Tuning a nanobody against a WYL domain-containing protein from Duncaniella

A proline at the start of a helix was the landmark of this site on the Duncaniella WYL domain-containing protein. Together with a nearby isoleucine and valine, it offered a nonpolar patch bordered by arginines and glutamates.

Target sequence: MGVTRQIGDKPRHVVIDIDSTQAPYIESKPFHRSQKVEQRFDDGSIRISLKVVINNELVRLILGYGGHAEVIAPPELRVKVAESVIKAADRYRE

Starting nanobody: QVQLQESGGGLVQAGGSLRLSCAASGSLSGNYVVTWYRQAPGKQREWVATMTRSDKKNYASSVEGRFTLSRDNAKNTVYLQMNSLKPEDTAVYYCNLYVSGEEYWGQGTQVTVSS

Co-folded model of the target and the binder:
């Protein structure tokens, strides 16, 4: 039986900051099974990490948190999210 | 057509310091994001620190207070100052630059911290 490999689909170390309003929810229902809390900040916000492939599903998931989530790394994901947020903001500008 | 060369790695005793350099050759168009990653034997590559285009810096909690990012734009060189090194910091360190939608990687430099 032949084996088909998905070349180029490698998990990345993704780092996301979550504000204090959403942190409890994210801790109770993680984004992904690989989620870890890397740091807790005094204001109640948290920094989490994921080991996941960067794809449109991940981007949409992060965008669903709006201003409550900020991608710290990698830059590829941060830029994709930022571009979508800016485009959305432009559409609502009066 | 940007190539990155890391240097400054080596063998150092615990508690010691090293400064890693990442020199870019070729033309960089615009401001770039600097990211350092590291990979210990048998482990996945992990994020260490990022400096945004506006020099906002973020560090992994395992290195915060001990590692410092900086850059010298005149030399197209970025630095990672590593103080109070621990055996757990032993890894190959990779420099990553992100500019104008392009990602550039160095080949890595080995850091070994002995106890």
């Amino acid at each position: 039986m032949g084996v088909t490999r998905q070349i180029g689909d490698k998990p990345r170390h993704v780092v996301i900051d979550i504000d204090s309003t959403q942190a409890p929810y994210i801790e109770s229902k993680p984004f992904h099974r690989s989620q870890k809390v890397e740091q807790r900040f005094d204001d109640g916000s948290i920094r989490i990490s994921l080991k996941v492939v960067i794809n449109n599903e991940l981007v949409r998931l992060i965008l669903g948190y709006g201003g409550h989530a900020e991608v710290i790394a990698p830059p590829e994901l941060r830029v994709k999210v930022a571009e979508s947020v800016i485009k959305a903001a432009d559409r609502y500008r009066e | 057509q940007v190539q990155l060369q890391e240097s400054g790695g080596g063998l150092v005793q615990a508690g010691g310091s090293l400064r890693l350099s990442c020199a870019a050759s070729g033309s960089l168009s615009g401001n770039y994001v600097v990211t350092w990653y590291r990979q210990a034997p048998g482990k996945q590559r992990e994020w260490v620190a990022t400096m945004t285009r506006s020099d906002k810096k973020n560090y992994a909690s395992s290195v915060e207070g001990r590692f410092t990012l900086s850059r010298d734009n005149a030399k197209n060189t970025v630095y990672l100052q590593m103080n109070s090194l621990k055996p757990e910091d032993t890894a190959v360190y990779y420099c990553n630059l992100y500019v104008s939608g392009e990602e550039y990687w160095g080949q890595g430099t080995q850091v070994t911290v002995s106890s």

All structures and binding changes came from computer prediction, not bench measurements. Residues were numbered sequentially along each chain, without an antibody scheme.

Initially, the nanobody's Val33 (CDR1) rested on that proline, Pro75, and its Tyr98 (CDR3) covered target Pro75, Glu76 and Val79. Framework Trp47 lay across the target's strands. In CDR2, Lys56 formed a salt bridge with target Glu70, while Asn58 hydrogen-bonded to target Arg47 and leaned on Ile72.

1. Ser29 to Asn in CDR1, with Thr52 to Tyr, Arg53 to Ser and Tyr59 to Ser in CDR2, was expected to help. Where threonine had made no lasting contact, the longer Tyr52 packed against target Arg78 and hydrogen-bonded to the Ile72 backbone. Ser59 preserved a main-chain bond to target Arg47, framework Glu64 gained a hydrogen bond to target Gln39, and positions 29 and 53 stayed off the interface. Tyr52 was a plausible contributor, though not tested alone here. All four replacements entered the working design.

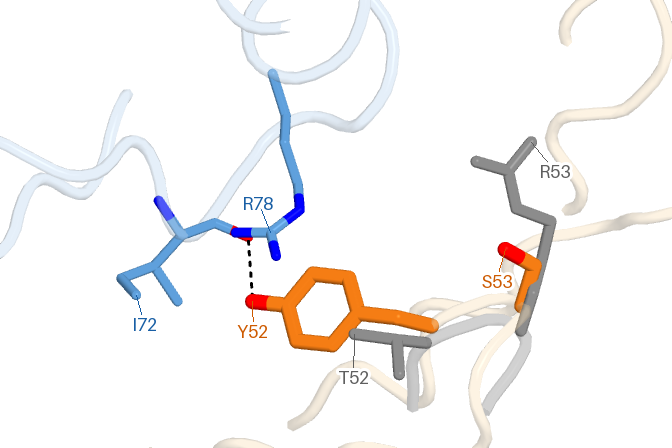
Thr52 to Tyr and Arg53 to Ser with target Ile72 and Arg78, showing old side chains in gray, new ones in orange and target residues in blue. Dashes in these pictures mark polar contacts in a single prediction; the text follows the consensus of the predictions, so the two can differ.

2. The calculation favored Val33 to Ile. Both side chains sat against target Pro75, so the extra carbon may simply have fitted the proline ring more snugly. Ile33 was kept.

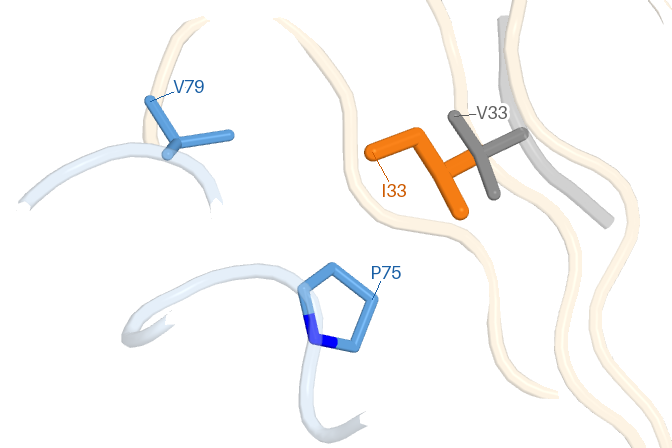
Val33 to Ile beside target Pro75 and Val79.

3. Thr50 to Gly, Tyr52 to Phe, Tyr98 to Asn and Tyr104 to Asn together were strongly disfavored. No reliable binding arrangement emerged, so new contacts could not be read. Removing the Tyr98 ring from the target helix was one possible cause among several.

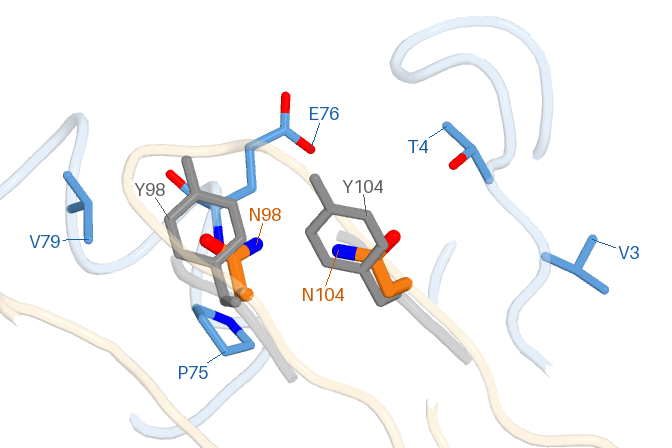
Tyr98 to Asn and Tyr104 to Asn, overlaid on the working design's pose near target Pro75, Glu76 and Val79.

4. Thr50 to Ser, Tyr52 to Phe, Asn58 to Ala and Glu102 to Thr left the prediction essentially unchanged. Phe52 lay against target Ile72 and Arg78 without tyrosine's hydrogen bond, and Ala58 only grazed target Arg47 and Ile72. Two hydrogen bonds were thus dispensable in this combination, but the mutant was not adopted.

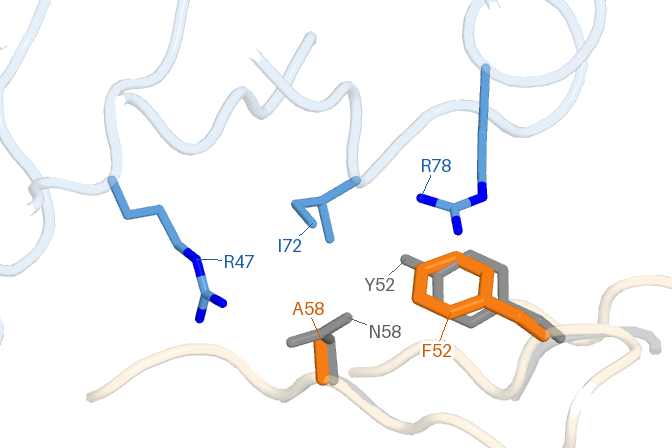
Tyr52 to Phe and Asn58 to Ala with target Arg47, Ile72 and Arg78.

5. Tyr98 to Leu with Glu102 to Ile, both in CDR3, was expected to hurt badly. Leucine retained target Pro75 and Val79 but missed Glu76, and the nanobody's Trp47 lost its packing against target Arg47. Position 102 had no stable contact either way. A branched side chain may have been a poor substitute for a flat ring.

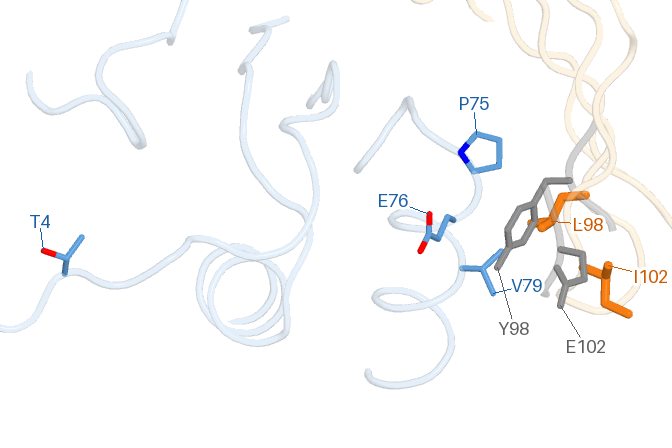
Tyr98 to Leu and Glu102 to Ile with target Thr4, Pro75, Glu76 and Val79.

6. On its own, Tyr52 to Asp was disfavored. Both the bond to target Ile72 and the packing against Arg78 disappeared. An acid near an arginine might look attractive, but no salt bridge formed, perhaps because aspartate was too short.

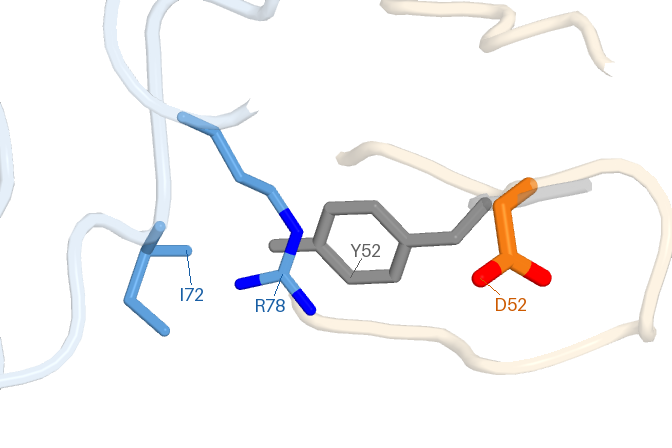
Tyr52 to Asp near target Ile72 and Arg78.

7. The mutant combining Tyr52 to Asn, Asn58 to Arg, Ser100 to Glu and Glu102 to Thr was heavily disfavored. Asn52 made neither of tyrosine's contacts. Arg58 gained a salt bridge to target Glu70 but put a positive charge beside target Arg47, formerly a hydrogen-bond partner. The two CDR3 replacements did not engage the target.

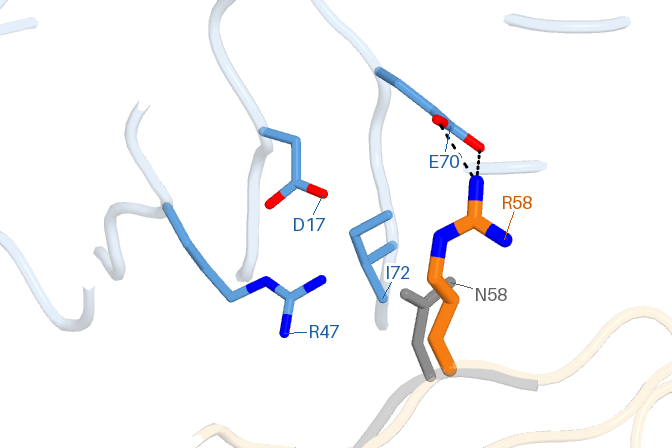
Asn58 to Arg among target Asp17, Arg47, Glu70 and Ile72.

8. Thr50 to Arg in CDR2 was expected to hurt severely. Threonine had just brushed target Ile72 and Ala73, and with arginine the nanobody could not be placed confidently. Probably this spot had no room for a long, charged side chain.

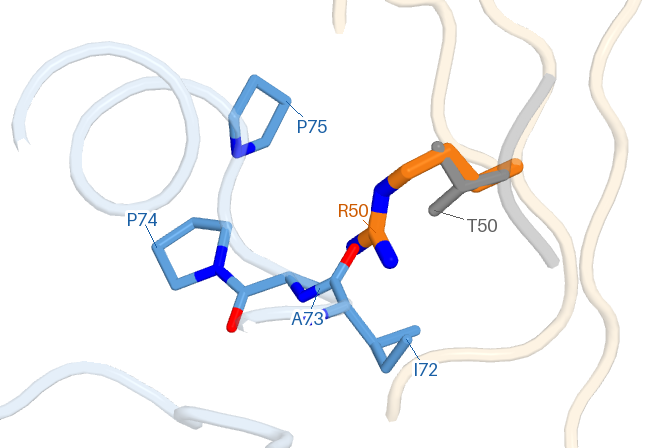
Thr50 to Arg, overlaid on the working design's pose near target Ile72, Ala73, Pro74 and Pro75.

9. The calculation strongly disfavored Tyr98 to Ala paired with Glu102 to Asp. Alanine's methyl group reached only target Pro75, giving up Glu76 and Val79. Position 102 still had no partner, making lost helix coverage the likelier explanation.

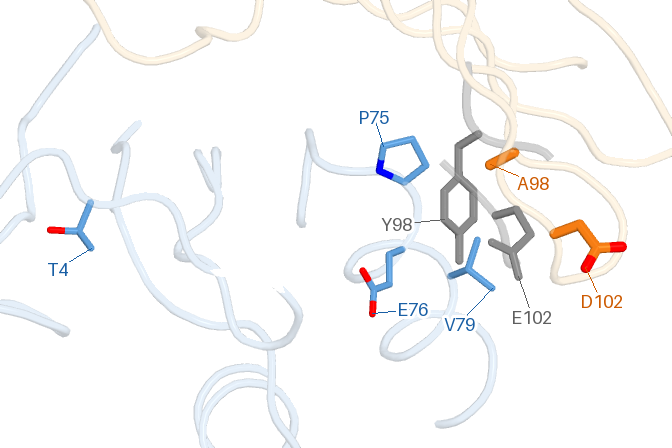
Tyr98 to Ala and Glu102 to Asp with target Thr4, Pro75, Glu76 and Val79.

10. Thr50 to Val plus Lys57 to Gln, both in CDR2, was expected to help. Val50 only skimmed target Ile72, and position 57 had no persistent contact before or after, so the contacts did not explain the gain. Exchanging threonine's hydroxyl for a methyl may have suited the nonpolar surroundings. Both replacements joined the working design.

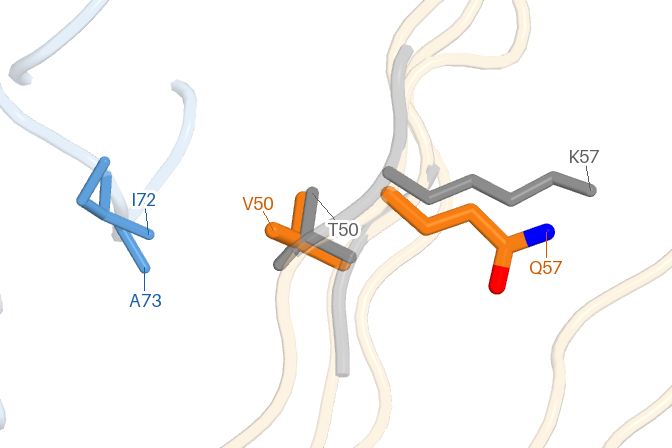
Thr50 to Val and Lys57 to Gln with target Ile72 and Ala73.

11. Tyr98 to Ser was disfavored. The small polar residue kept target Pro75 but lost Glu76 and Val79. As a single replacement, it gave the cleanest evidence that the tyrosine mattered, presumably by spanning all three.

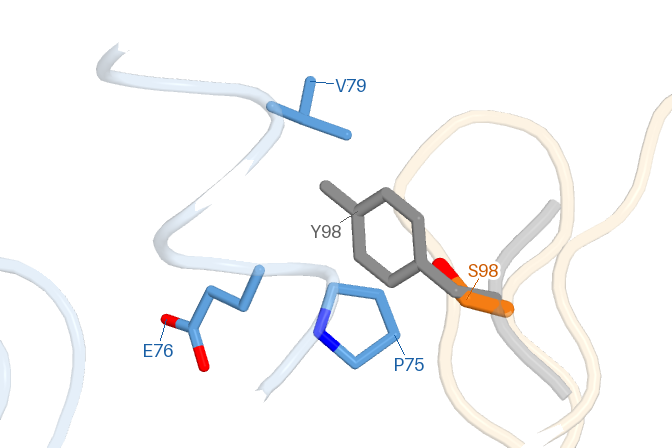
Tyr98 to Ser beside target Pro75, Glu76 and Val79.

12. Ile33 to Phe, Lys56 to Arg, Asn58 to Glu and Tyr98 to Phe came out about neutral. Phe98 preserved all of tyrosine's packing, suggesting that the ring counted for more than the hydroxyl. Phe33 additionally reached target Val79, and Glu58 formed a salt bridge with target Arg47. Arg56 still paired with target Glu70 but approached the like-charged Arg78. Gains and costs may have cancelled, and the working design stood.

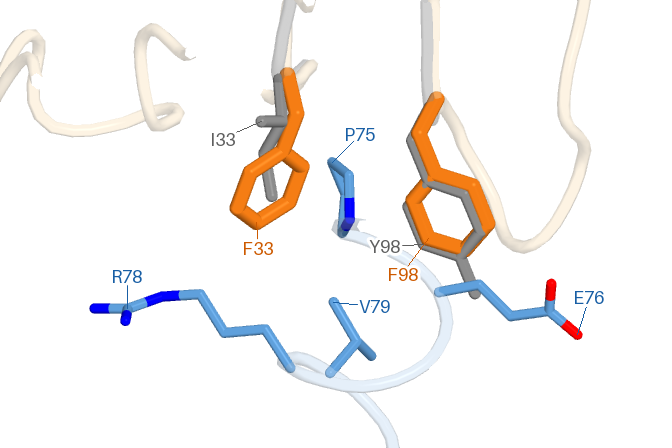
Tyr98 to Phe and Ile33 to Phe with target Pro75, Glu76, Arg78 and Val79.

13. Tyr52 to Trp was expected to hurt a great deal. The indole lay against target Ile72 and Arg78 without the backbone hydrogen bond, and the nanobody's Lys56 lost its salt bridge to target Glu70. The bulkier ring apparently disturbed its neighborhood.

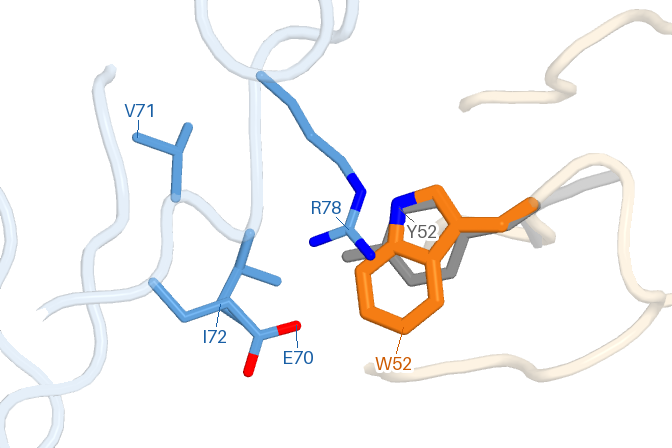
Tyr52 to Trp with target Glu70, Val71, Ile72 and Arg78.

14. Asn58 to Arg, this time alone, was strongly disfavored. Asparagine had bonded to target Arg47, whereas this mutant gave no trustworthy complex. Repulsion between the two arginines, which sat close together in mutant 7, was a reasonable inference.

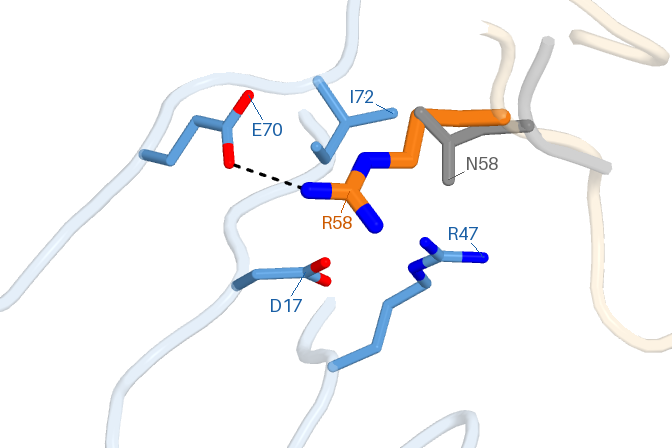
Asn58 to Arg near target Asp17, Arg47, Glu70 and Ile72.

15. Combining Val50 to Ser, Tyr52 to Trp, Lys56 to Tyr and Glu102 to Gln was expected to hurt substantially. The placement was too uncertain to assign contacts. Trp52 had already been costly alone, and a neutral Tyr56 could not supply the salt bridge to target Glu70.

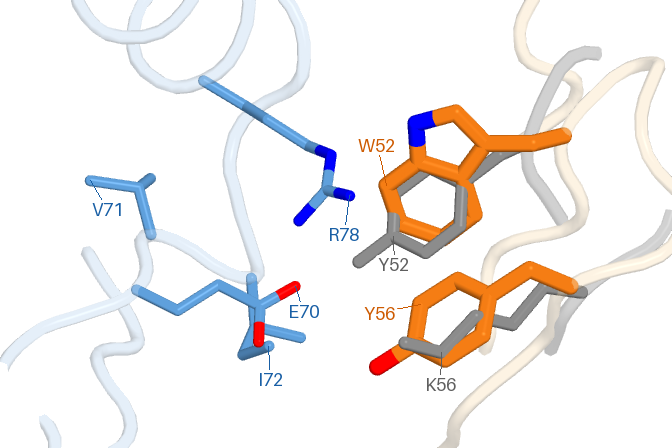
Tyr52 to Trp and Lys56 to Tyr, overlaid on the working design's pose near target Glu70, Ile72 and Arg78.

16. The calculation disfavored Tyr52 to His. Histidine stayed against target Arg78 and even hydrogen-bonded to it, but the bond to the Ile72 backbone was gone. The smaller ring seemed unable to bridge both residues.

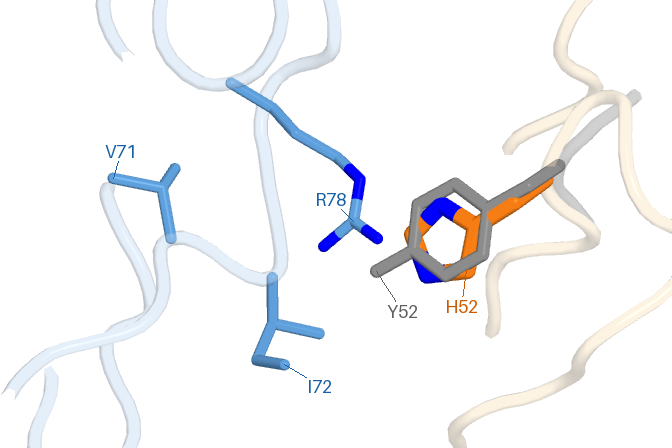
Tyr52 to His with target Val71, Ile72 and Arg78.

17. Val50 to Thr alongside Tyr98 to Leu was expected to hurt. Thr50 made only glancing contacts with target Ile72, Ala73 and Pro75, while Leu98 held just Pro75 of tyrosine's three partners. Either replacement could have contributed.

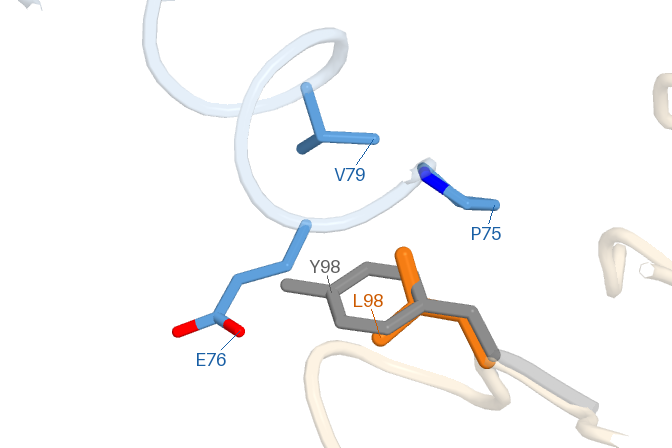
Tyr98 to Leu beside target Pro75, Glu76 and Val79.

18. Tyr52 to Phe with Lys56 to Arg was disfavored. Phe52 packed without bonding to target Ile72, and Arg56 kept target Glu70 while nearing the positive Arg78. In the framework, Trp47 lost its packing against target His13, and Ser61 its bond to the target's Glu38 backbone. Each replacement had appeared in a neutral mutant, so tolerance seemed to depend on context.

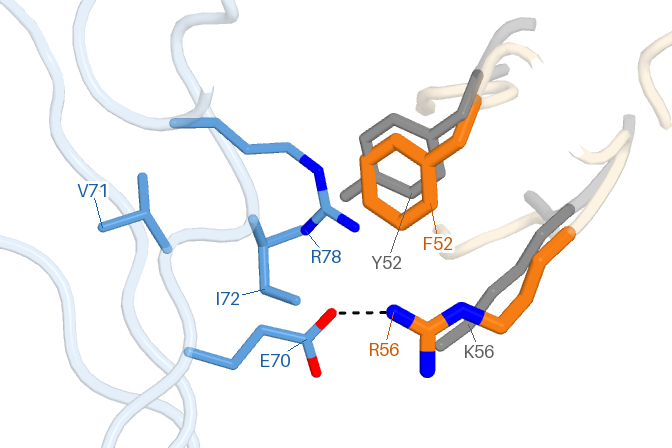
Tyr52 to Phe and Lys56 to Arg with target Glu70, Val71, Ile72 and Arg78.

19. Ile33 to Met, Val50 to Ala, Asn58 to Arg and Tyr104 to Asn were together expected to hurt. The nanobody shifted: its Met33 added target Val79 and its Thr35 met Pro75, while its Trp47 stopped packing against His13. Arg58 again paired with target Glu70 close to Arg47, a likely liability. The working design was retained.

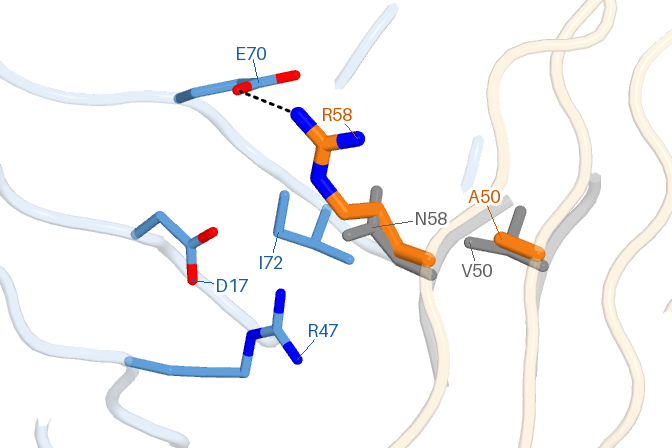
Asn58 to Arg and Val50 to Ala with target Asp17, Arg47, Glu70 and Ile72.

The best design overall was mutant 10, which had a confidently modelled interface and was strongly favored over the start. It carried Ser29 to Asn, Val33 to Ile, Thr50 to Val, Thr52 to Tyr, Arg53 to Ser, Lys57 to Gln and Tyr59 to Ser.

Final sequence: QVQLQESGGGLVQAGGSLRLSCAASGSLNGNYIVTWYRQAPGKQREWVAVMYSSDKQNSASSVEGRFTLSRDNAKNTVYLQMNSLKPEDTAVYYCNLYVSGEEYWGQGTQVTVSS

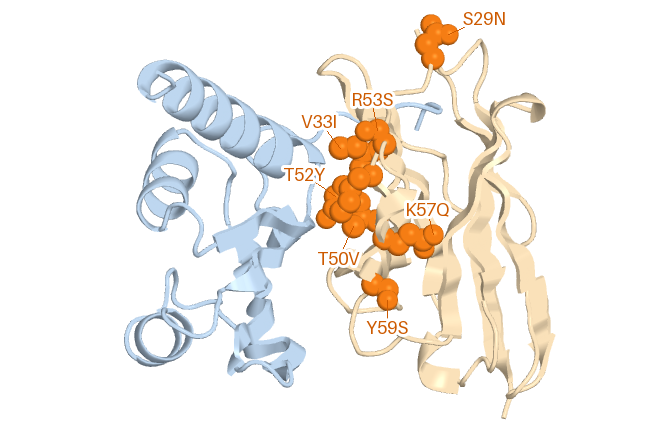
The final complex, with the target pale blue, the nanobody pale orange and side chains that differ from the start as orange spheres.

The predictions favored a binder with two well-fitted aromatic side chains, supported by framework Trp47 on the target's strands. Position 52 preferred tyrosine, linking the target's Ile72 backbone with Arg78. Position 98 needed a ring across target Pro75, Glu76 and Val79, with phenylalanine tolerated in one combination. Around these, the calculation favored isoleucine at 33 against the proline, a compact residue such as valine at 50, and lysine at 56 opposite target Glu70. Asparagine suited position 58, although alanine and glutamate passed in combinations. The replacements it argued against were arginine at 50 or 58, tryptophan or smaller polar residues at 52, and nonaromatic residues at 98.